The target is a response regulator from Fulvivirga, possibly a single domain of it.

Target sequence: MASKILVYDDDSDILEICKYILESRGYEVFTRQTCGQVLDDLKEVRPDAVIMDNWIPTIGGVRATQLIKQDEEFFKTPVLLFTASKNAQALAIEGGADDYMEKPFSLKAMEEAVKRLLSASN

Starting binder: DRRARLRRLVRLAIRRFRSSRGASPKRRLQSLQVVAMLAELVEEYADDPDADPQSRRIFRRLLRALERAAR

Predicted structure:
């Protein structure tokens, strides 16, 4: 069965590119442009990993990550935080994210980070 | 099909780059992110017989600009 990746970004073009790339690598990809319903999304999708943009409405990626990591059902779900902030590591620690990337990042960097997330969760 | 989707994404990247002049820092970074993610697909696009030559030239120019900024 293909691993399920849930991607959050308010930019629909970035989401489309993420979907194109990750699907070509054999993943099943789901996308959302807002994160206020993050726990409902996880219940619906049951992703193997989450890619979370920090600057995403309505509550922001750090808070959305906190909600995932505080939830009794989904706290083990790996989360990759990506952000434009120079303080990406500090934001990842604040949210409890498993990894982070600063924008702009390459396709290869994203693929490798996703592989690491999925391998660590086993 | 995969090639048609890639052609659309390259045209998208070109359009966003052109419209980002004078745009907010966030929108400019989003446009750079689009180009950065597509950069490794340049060979696949170059090999597509249906790829538009003008878009191919513009896309390569964007990639060189991105590479210069990365130095």
């Amino acid at each position: 069965m293909a691993s399920k990746i849930l991607v959050y970004d308010d930019d629909s073009d970035i989401l489309e590119i993420c979907k194109y790339i990750l699907e070509s690598r054999g993943y099943e990809v789901f996308t959302r442009q807002t994160c206020g319903q993050v726990l409902d999304d996880l219940k619906e999708v049951r992703p193997d990993a989450v890619i979370m943009d920090n600057w995403i409405p309505t509550i922001g990626g750090v808070r959305a990550t906190q909600l995932i990591k505080q939830d009794e059902e989904f706290f083990k779900t790996p989360v990759l935080l990506f952000t434009a902030s120079k303080n990406a590591q500090a934001l990842a620690i604040e949210g409890g994210a498993d990894d982070y990337m600063e924008k702009p990042f390459s396709l290869k960097a994203m693929e490798e980070a996703v592989k690491r997330l999925l391998s660590a969760s086993n | 099909d995969r090639r048609a989707r890639l052609r659309r994404l390259v045209r998208l990247a070109i359009r966003r780059f052109r419209s980002s002049r004078g745009a907010s820092p966030k929108r400019r970074l989003q446009s750079l992110q689009v180009v950065a993610m597509l950069a490794e697909l340049v060979e696949e696009y170059a090999d597509d017989p249906d790829a538009d030559p003008q878009s191919r030239r513009i896309f390569r120019r964007l990639l060189r600009a991105l590479e210069r900024a990365a130095r």

All structures and all shifts in binding described here come from computation, and none has been checked by experiment.

## Design 1: position 36

Binder Ala36, on the second helix, only grazes the target's Phe105. What does swapping alanine 36 to leucine do?

The swap is computed to be favorable, and this becomes the best design so far. Leu36 lightly touches the target's Pro104 instead. A longer side chain may reach this loop more easily, though so faint a contact explains little.

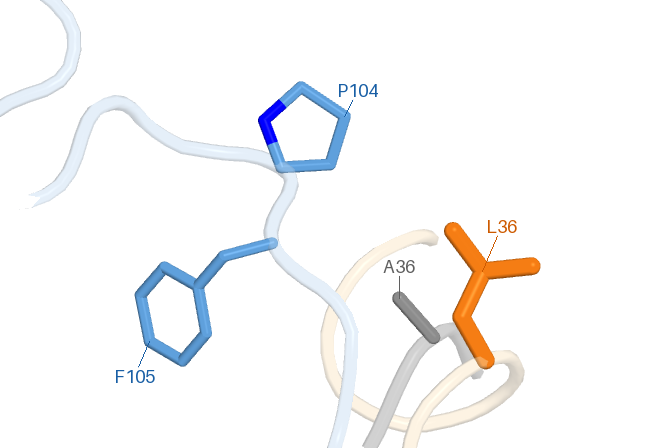
Alanine 36 to leucine beside target Pro104 and Phe105, with the old side chain gray, the new one orange and target residues blue. Throughout, dashed lines are the polar contacts of just the one model drawn; only those that persist from model to model count as bonds in the text.

## Design 2: position 37

Binder Met37 rests against the target's Ile21. How does methionine 37 to threonine fare?

It is computed to be unfavorable and is dropped. Thr37 just brushes the target's Ile21, Phe105 and Leu107, so in this pose it is probably too short to fill the hydrophobic space.

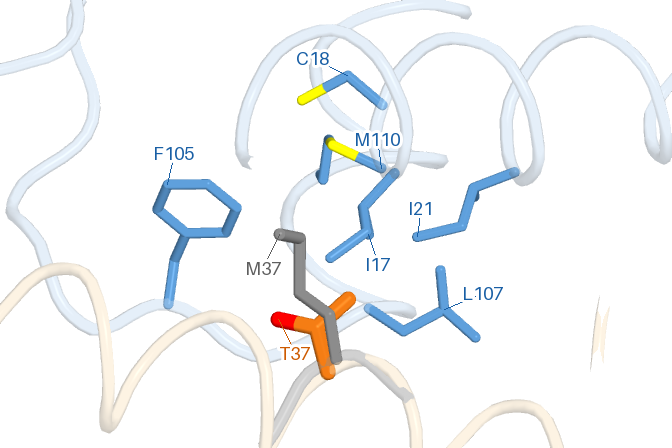
Methionine 37 to threonine among target Ile17, Ile21, Phe105 and Leu107.

## Design 3: positions 26, 33 and 41

Binder Lys26 forms a salt bridge with target Asp10 and leans on Trp55, Gln33 meets target Pro104 and hydrogen-bonds to the Phe105 backbone, and Leu41 touches target Tyr20 and Leu107. What follows from lysine 26 to leucine, glutamine 33 to serine and leucine 41 to tyrosine?

Together they are computed to be unfavorable, and none is kept. Tyr41 adds contacts with the target's Ile21, Ser24 and Arg25, but Leu26 loses the salt bridge and Ser33 the hydrogen bond. Those losses may outweigh the gains, though no single swap can be blamed.

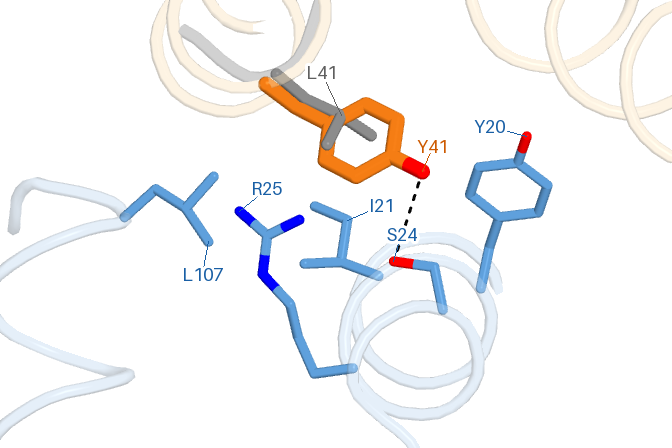
Leucine 41 to tyrosine with target Tyr20, Ile21, Ser24, Arg25 and Leu107.

## Design 4: position 40

Binder Glu40 hydrogen-bonds to the backbone of target Leu107 and Lys108. What happens with glutamate 40 to arginine?

The prediction is unfavorable, so Glu40 stays. Arg40 lies along the target's Pro104, Phe105 and Ser106, bonding to the Pro104 backbone. Giving up the original hydrogen bonds while placing a positive charge near target Lys108 may be the cost.

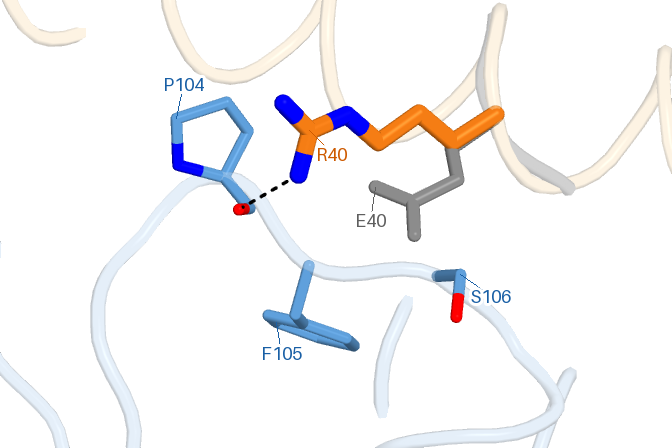
Glutamate 40 to arginine by target Pro104, Phe105 and Ser106, with the old binder overlaid on the new pose.

## Design 5: positions 16, 29 and 37

Binder Arg16 forms salt bridges with target Asp11 and Asp13, Leu29 contacts target Ala84, Lys103 and Pro104, and Met37 meets target Ile21. What of arginine 16 to lysine, leucine 29 to tryptophan and methionine 37 to valine?

This design is computed to be strongly unfavorable and is discarded. The binder cannot be placed reliably on the target, leaving no contacts to explain why.

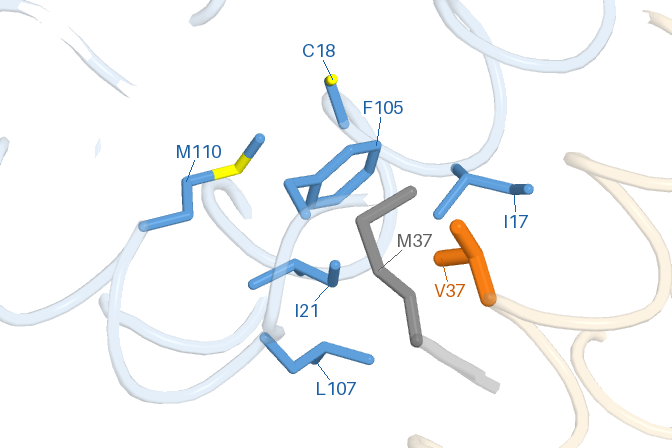
Methionine 37 to valine near target Ile17, Ile21, Phe105 and Leu107.

## Design 6: positions 5, 37 and 40

On the binder's first helix, Arg5 touches target Tyr20 and pairs with Glu23. Binder Met37 meets target Ile21, and Glu40 bonds to the backbone of target Leu107 and Lys108. How do arginine 5 to tryptophan, methionine 37 to threonine and glutamate 40 to isoleucine perform together?

The trio is computed to be favorable, giving a new best design so far. The pose shifts. Trp5 covers the target's Ile17 and Tyr20 and hydrogen-bonds to Glu16, Thr37 meets target Ile17 and Phe105, and Ile40 lies along target Pro104 to Ser106. Added nonpolar packing may help, but the credit is shared. Thr37 was unfavorable alone, so its surroundings evidently matter.

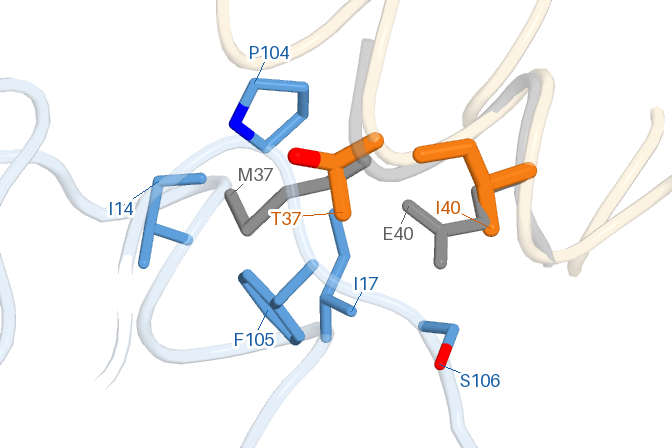
Methionine 37 to threonine and glutamate 40 to isoleucine near target Ile17, Pro104, Phe105 and Ser106, with the old binder overlaid on the new pose.

## Design 7: position 2

Binder Arg2 now hydrogen-bonds to the target's Tyr20. What does arginine 2 to valine do?

Computed to be favorable, this becomes the best design so far. Val2 sits against the same tyrosine, and binder Leu41 gains contact with target Ser106. A compact nonpolar group may suit the aromatic ring better than a flexible, charged one.

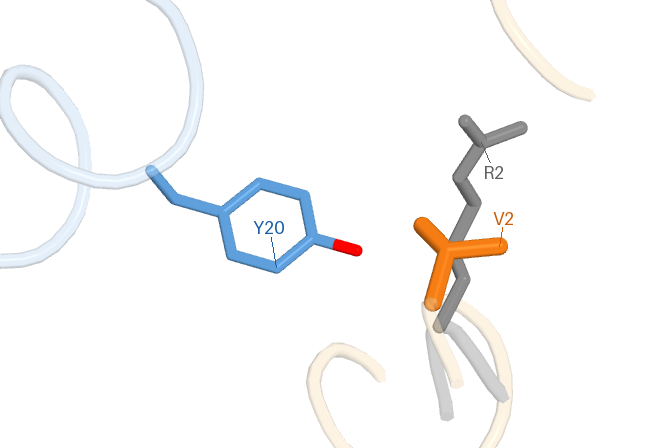
Arginine 2 to valine beside target Tyr20.

## Design 8: position 41

Binder Leu41 contacts the target's Ile21, Ser106 and Leu107. Does leucine 41 to isoleucine matter?

The swap is computed to be neutral, and leucine stays. Ile41 keeps only the contact with target Leu107, which may be enough for an aliphatic side chain of the same size.

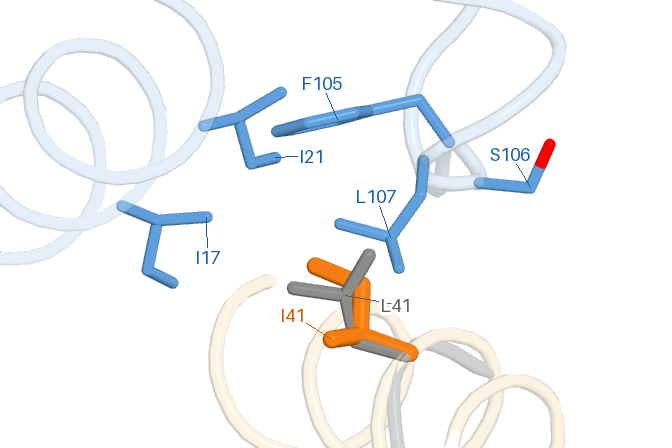
Leucine 41 to isoleucine near target Ile21, Ser106 and Leu107.

## Design 9: position 36

Binder Leu36 rests on the target's Pro104. What about leucine 36 to glutamine?

Predicted binding is about the same, so the swap is not adopted. Gln36 also reaches the proline, suggesting that this contact does not require a hydrophobic residue.

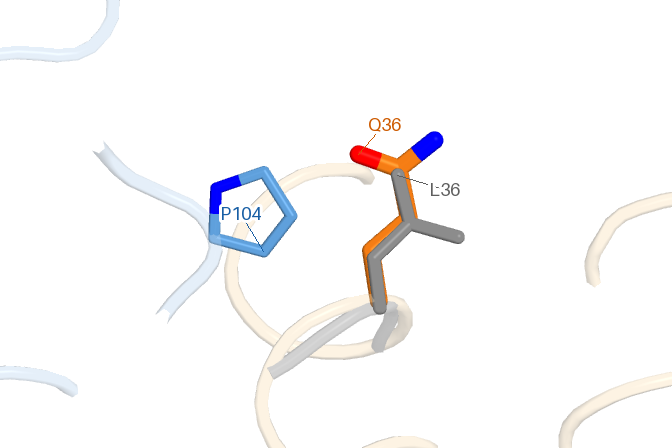
Leucine 36 to glutamine beside target Pro104.

## Design 10: positions 26, 30 and 33

Binder Lys26 engages target Asp10 and Trp55, Gln30 hydrogen-bonds to that aspartate, and Gln33 touches target Lys103. What comes of lysine 26 to arginine, glutamine 30 to lysine and glutamine 33 to isoleucine?

The set is computed to be neutral and is left behind. Arg26 only skims its partners, Lys30 takes over the salt bridge to target Asp10, and Ile33 still meets target Lys103. One charge pair may simply replace another.

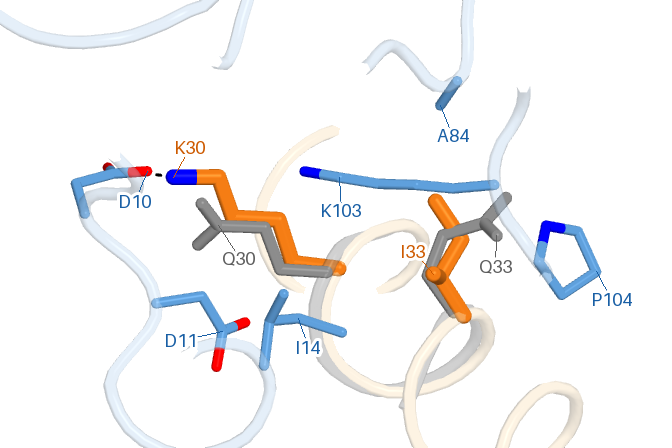
Glutamine 30 to lysine and glutamine 33 to isoleucine near target Asp10, Asp11 and Lys103.

## Design 11: positions 1, 8 and 16

Binder Asp1 grazes target Tyr20, while Arg8 forms a salt bridge with target Glu16, and Arg16 with target Asp11 and Asp13. How do aspartate 1 to proline, arginine 8 to glutamine and arginine 16 to lysine fare?

They are computed to be highly unfavorable and are rejected. Pro1 and Gln8 make no lasting contact, Lys16 holds only target Asp13, and binder Lys26 loses its bridge to target Asp10. Weaker pairing with this acidic surface is the likely cause, though the swaps are not tested separately.

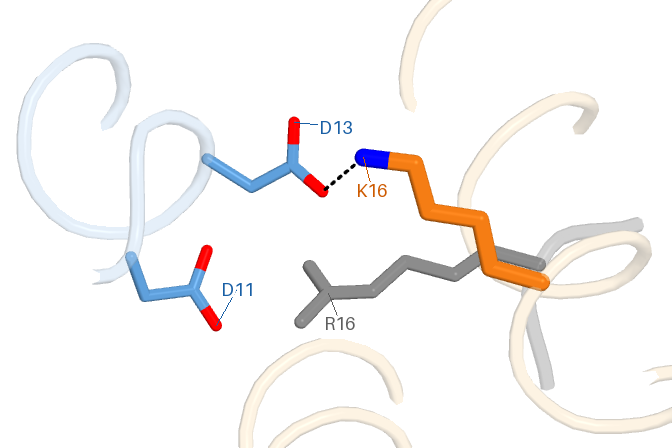
Arginine 16 to lysine with target Asp11 and Asp13.

## Design 12: position 9

Binder Leu9 lies against the target's Ile17. What is the effect of leucine 9 to methionine?

Little changes in the prediction, and Leu9 remains. Met9 touches target Ile17 and also Glu16, so either side chain apparently supplies the nonpolar contact.

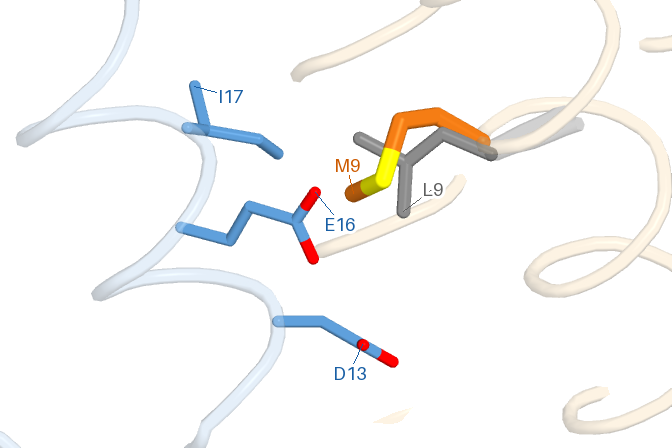
Leucine 9 to methionine near target Glu16 and Ile17.

## Design 13: position 41

Binder Leu41 sits among the target's Ile21, Ser106 and Leu107. What does leucine 41 to tyrosine do alone?

It is computed to be unfavorable by a wide margin, so leucine is retained. Tyr41 loses target Ser106, and binder Glu44 trades its hydrogen bond to the target's Lys108 backbone for one to Ser106. The bulky ring probably disturbs the neighboring fit.

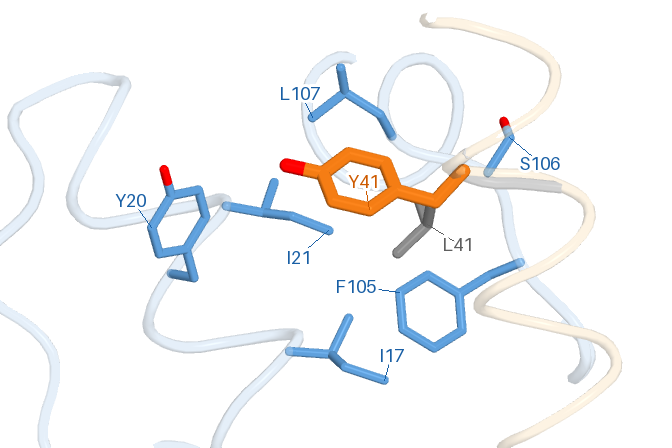
Leucine 41 to tyrosine among target Ile21, Ser106 and Leu107.

## Design 14: position 37

Binder Thr37 touches the target's Phe105. What follows from threonine 37 to methionine, the original residue?

The reversal is computed to be strongly unfavorable, and Thr37 stays. Met37 reaches target Ile14, Pro104 and Phe105, but binder Leu41 loses target Ile21 and Ser106, and binder Glu44 also loses its packing against Ser106. Methionine suited the earlier pose, yet here it may prop the helix away from the target.

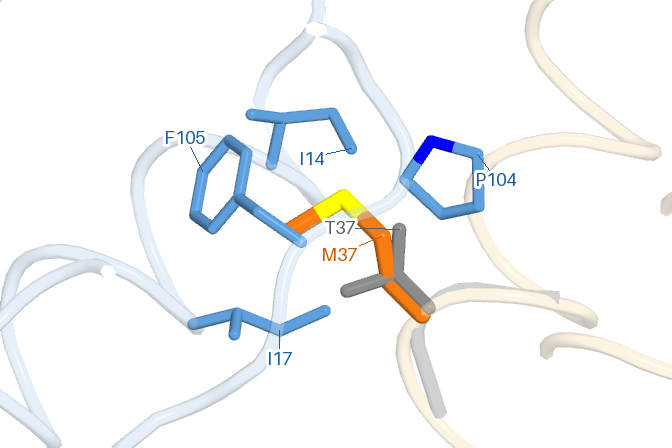
Threonine 37 to methionine near target Ile14, Pro104 and Phe105.

## Design 15: position 36

Binder Leu36 contacts the target's Pro104. How does leucine 36 to threonine compare?

It is computed to be neutral and is not carried forward. Thr36 keeps the contact, another sign that this position tolerates varied chemistry.

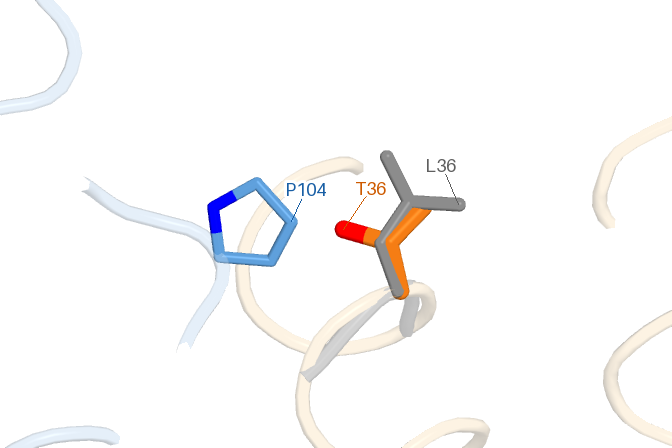
Leucine 36 to threonine beside target Pro104.

## Design 16: positions 1, 33 and 52

Binder Asp1 brushes target Tyr20, Gln33 meets target Lys103, and Asp52, in a loop, has no stable contact. What do aspartate 1 to serine, glutamine 33 to isoleucine and aspartate 52 to proline do?

The computed effect is negligible, and none is kept. Each new residue repeats its predecessor's contacts, or lack of them, which probably explains the tie.

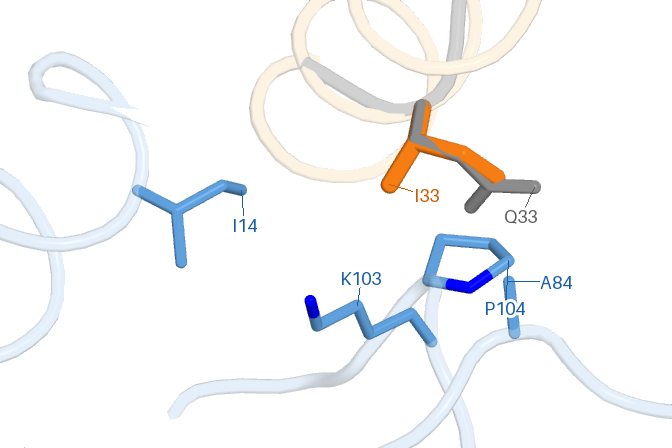
Glutamine 33 to isoleucine near target Ile14, Ala84, Lys103 and Pro104.

## What the target wants

Design 7 is the best overall, carrying Val2, Trp5, Leu36, Thr37 and Ile40. It has a confidently modelled interface and is predicted to bind far better than the starting binder.

Final binder: DVRAWLRRLVRLAIRRFRSSRGASPKRRLQSLQVVLTLAILVEEYADDPDADPQSRRIFRRLLRALERAAR

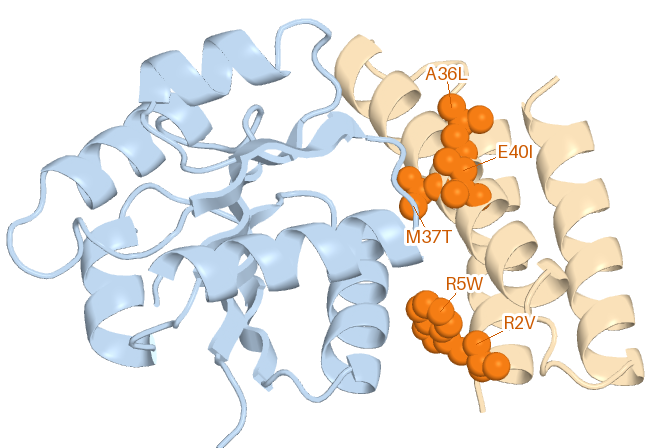
The final complex, with the target pale blue, the binder pale orange and side chains that differ from the start as orange spheres.

The predictions favor nonpolar cover for the target's Ile17 and Tyr20, supplied by binder Val2, Trp5, Leu38 and leucine or methionine at 9. Along the target's stretch from Pro104 to Leu107, they favor a small threonine at binder position 37 in the company of Trp5 and Ile40, with leucine or isoleucine at 41 and Glu44 bonding to the target backbone. Binder position 36 accepts leucine, glutamine or threonine.

The target's acidic Asp10, Asp11, Asp13 and Glu16 appear to want positive partners, here binder Arg8, Arg16 and Lys26, although these are changed only in combinations. The predictions argue against thinning those salt bridges, against tyrosine at 41 and, in the final pose, against methionine at 37. Arginine at 40 also fares worse than the original glutamate.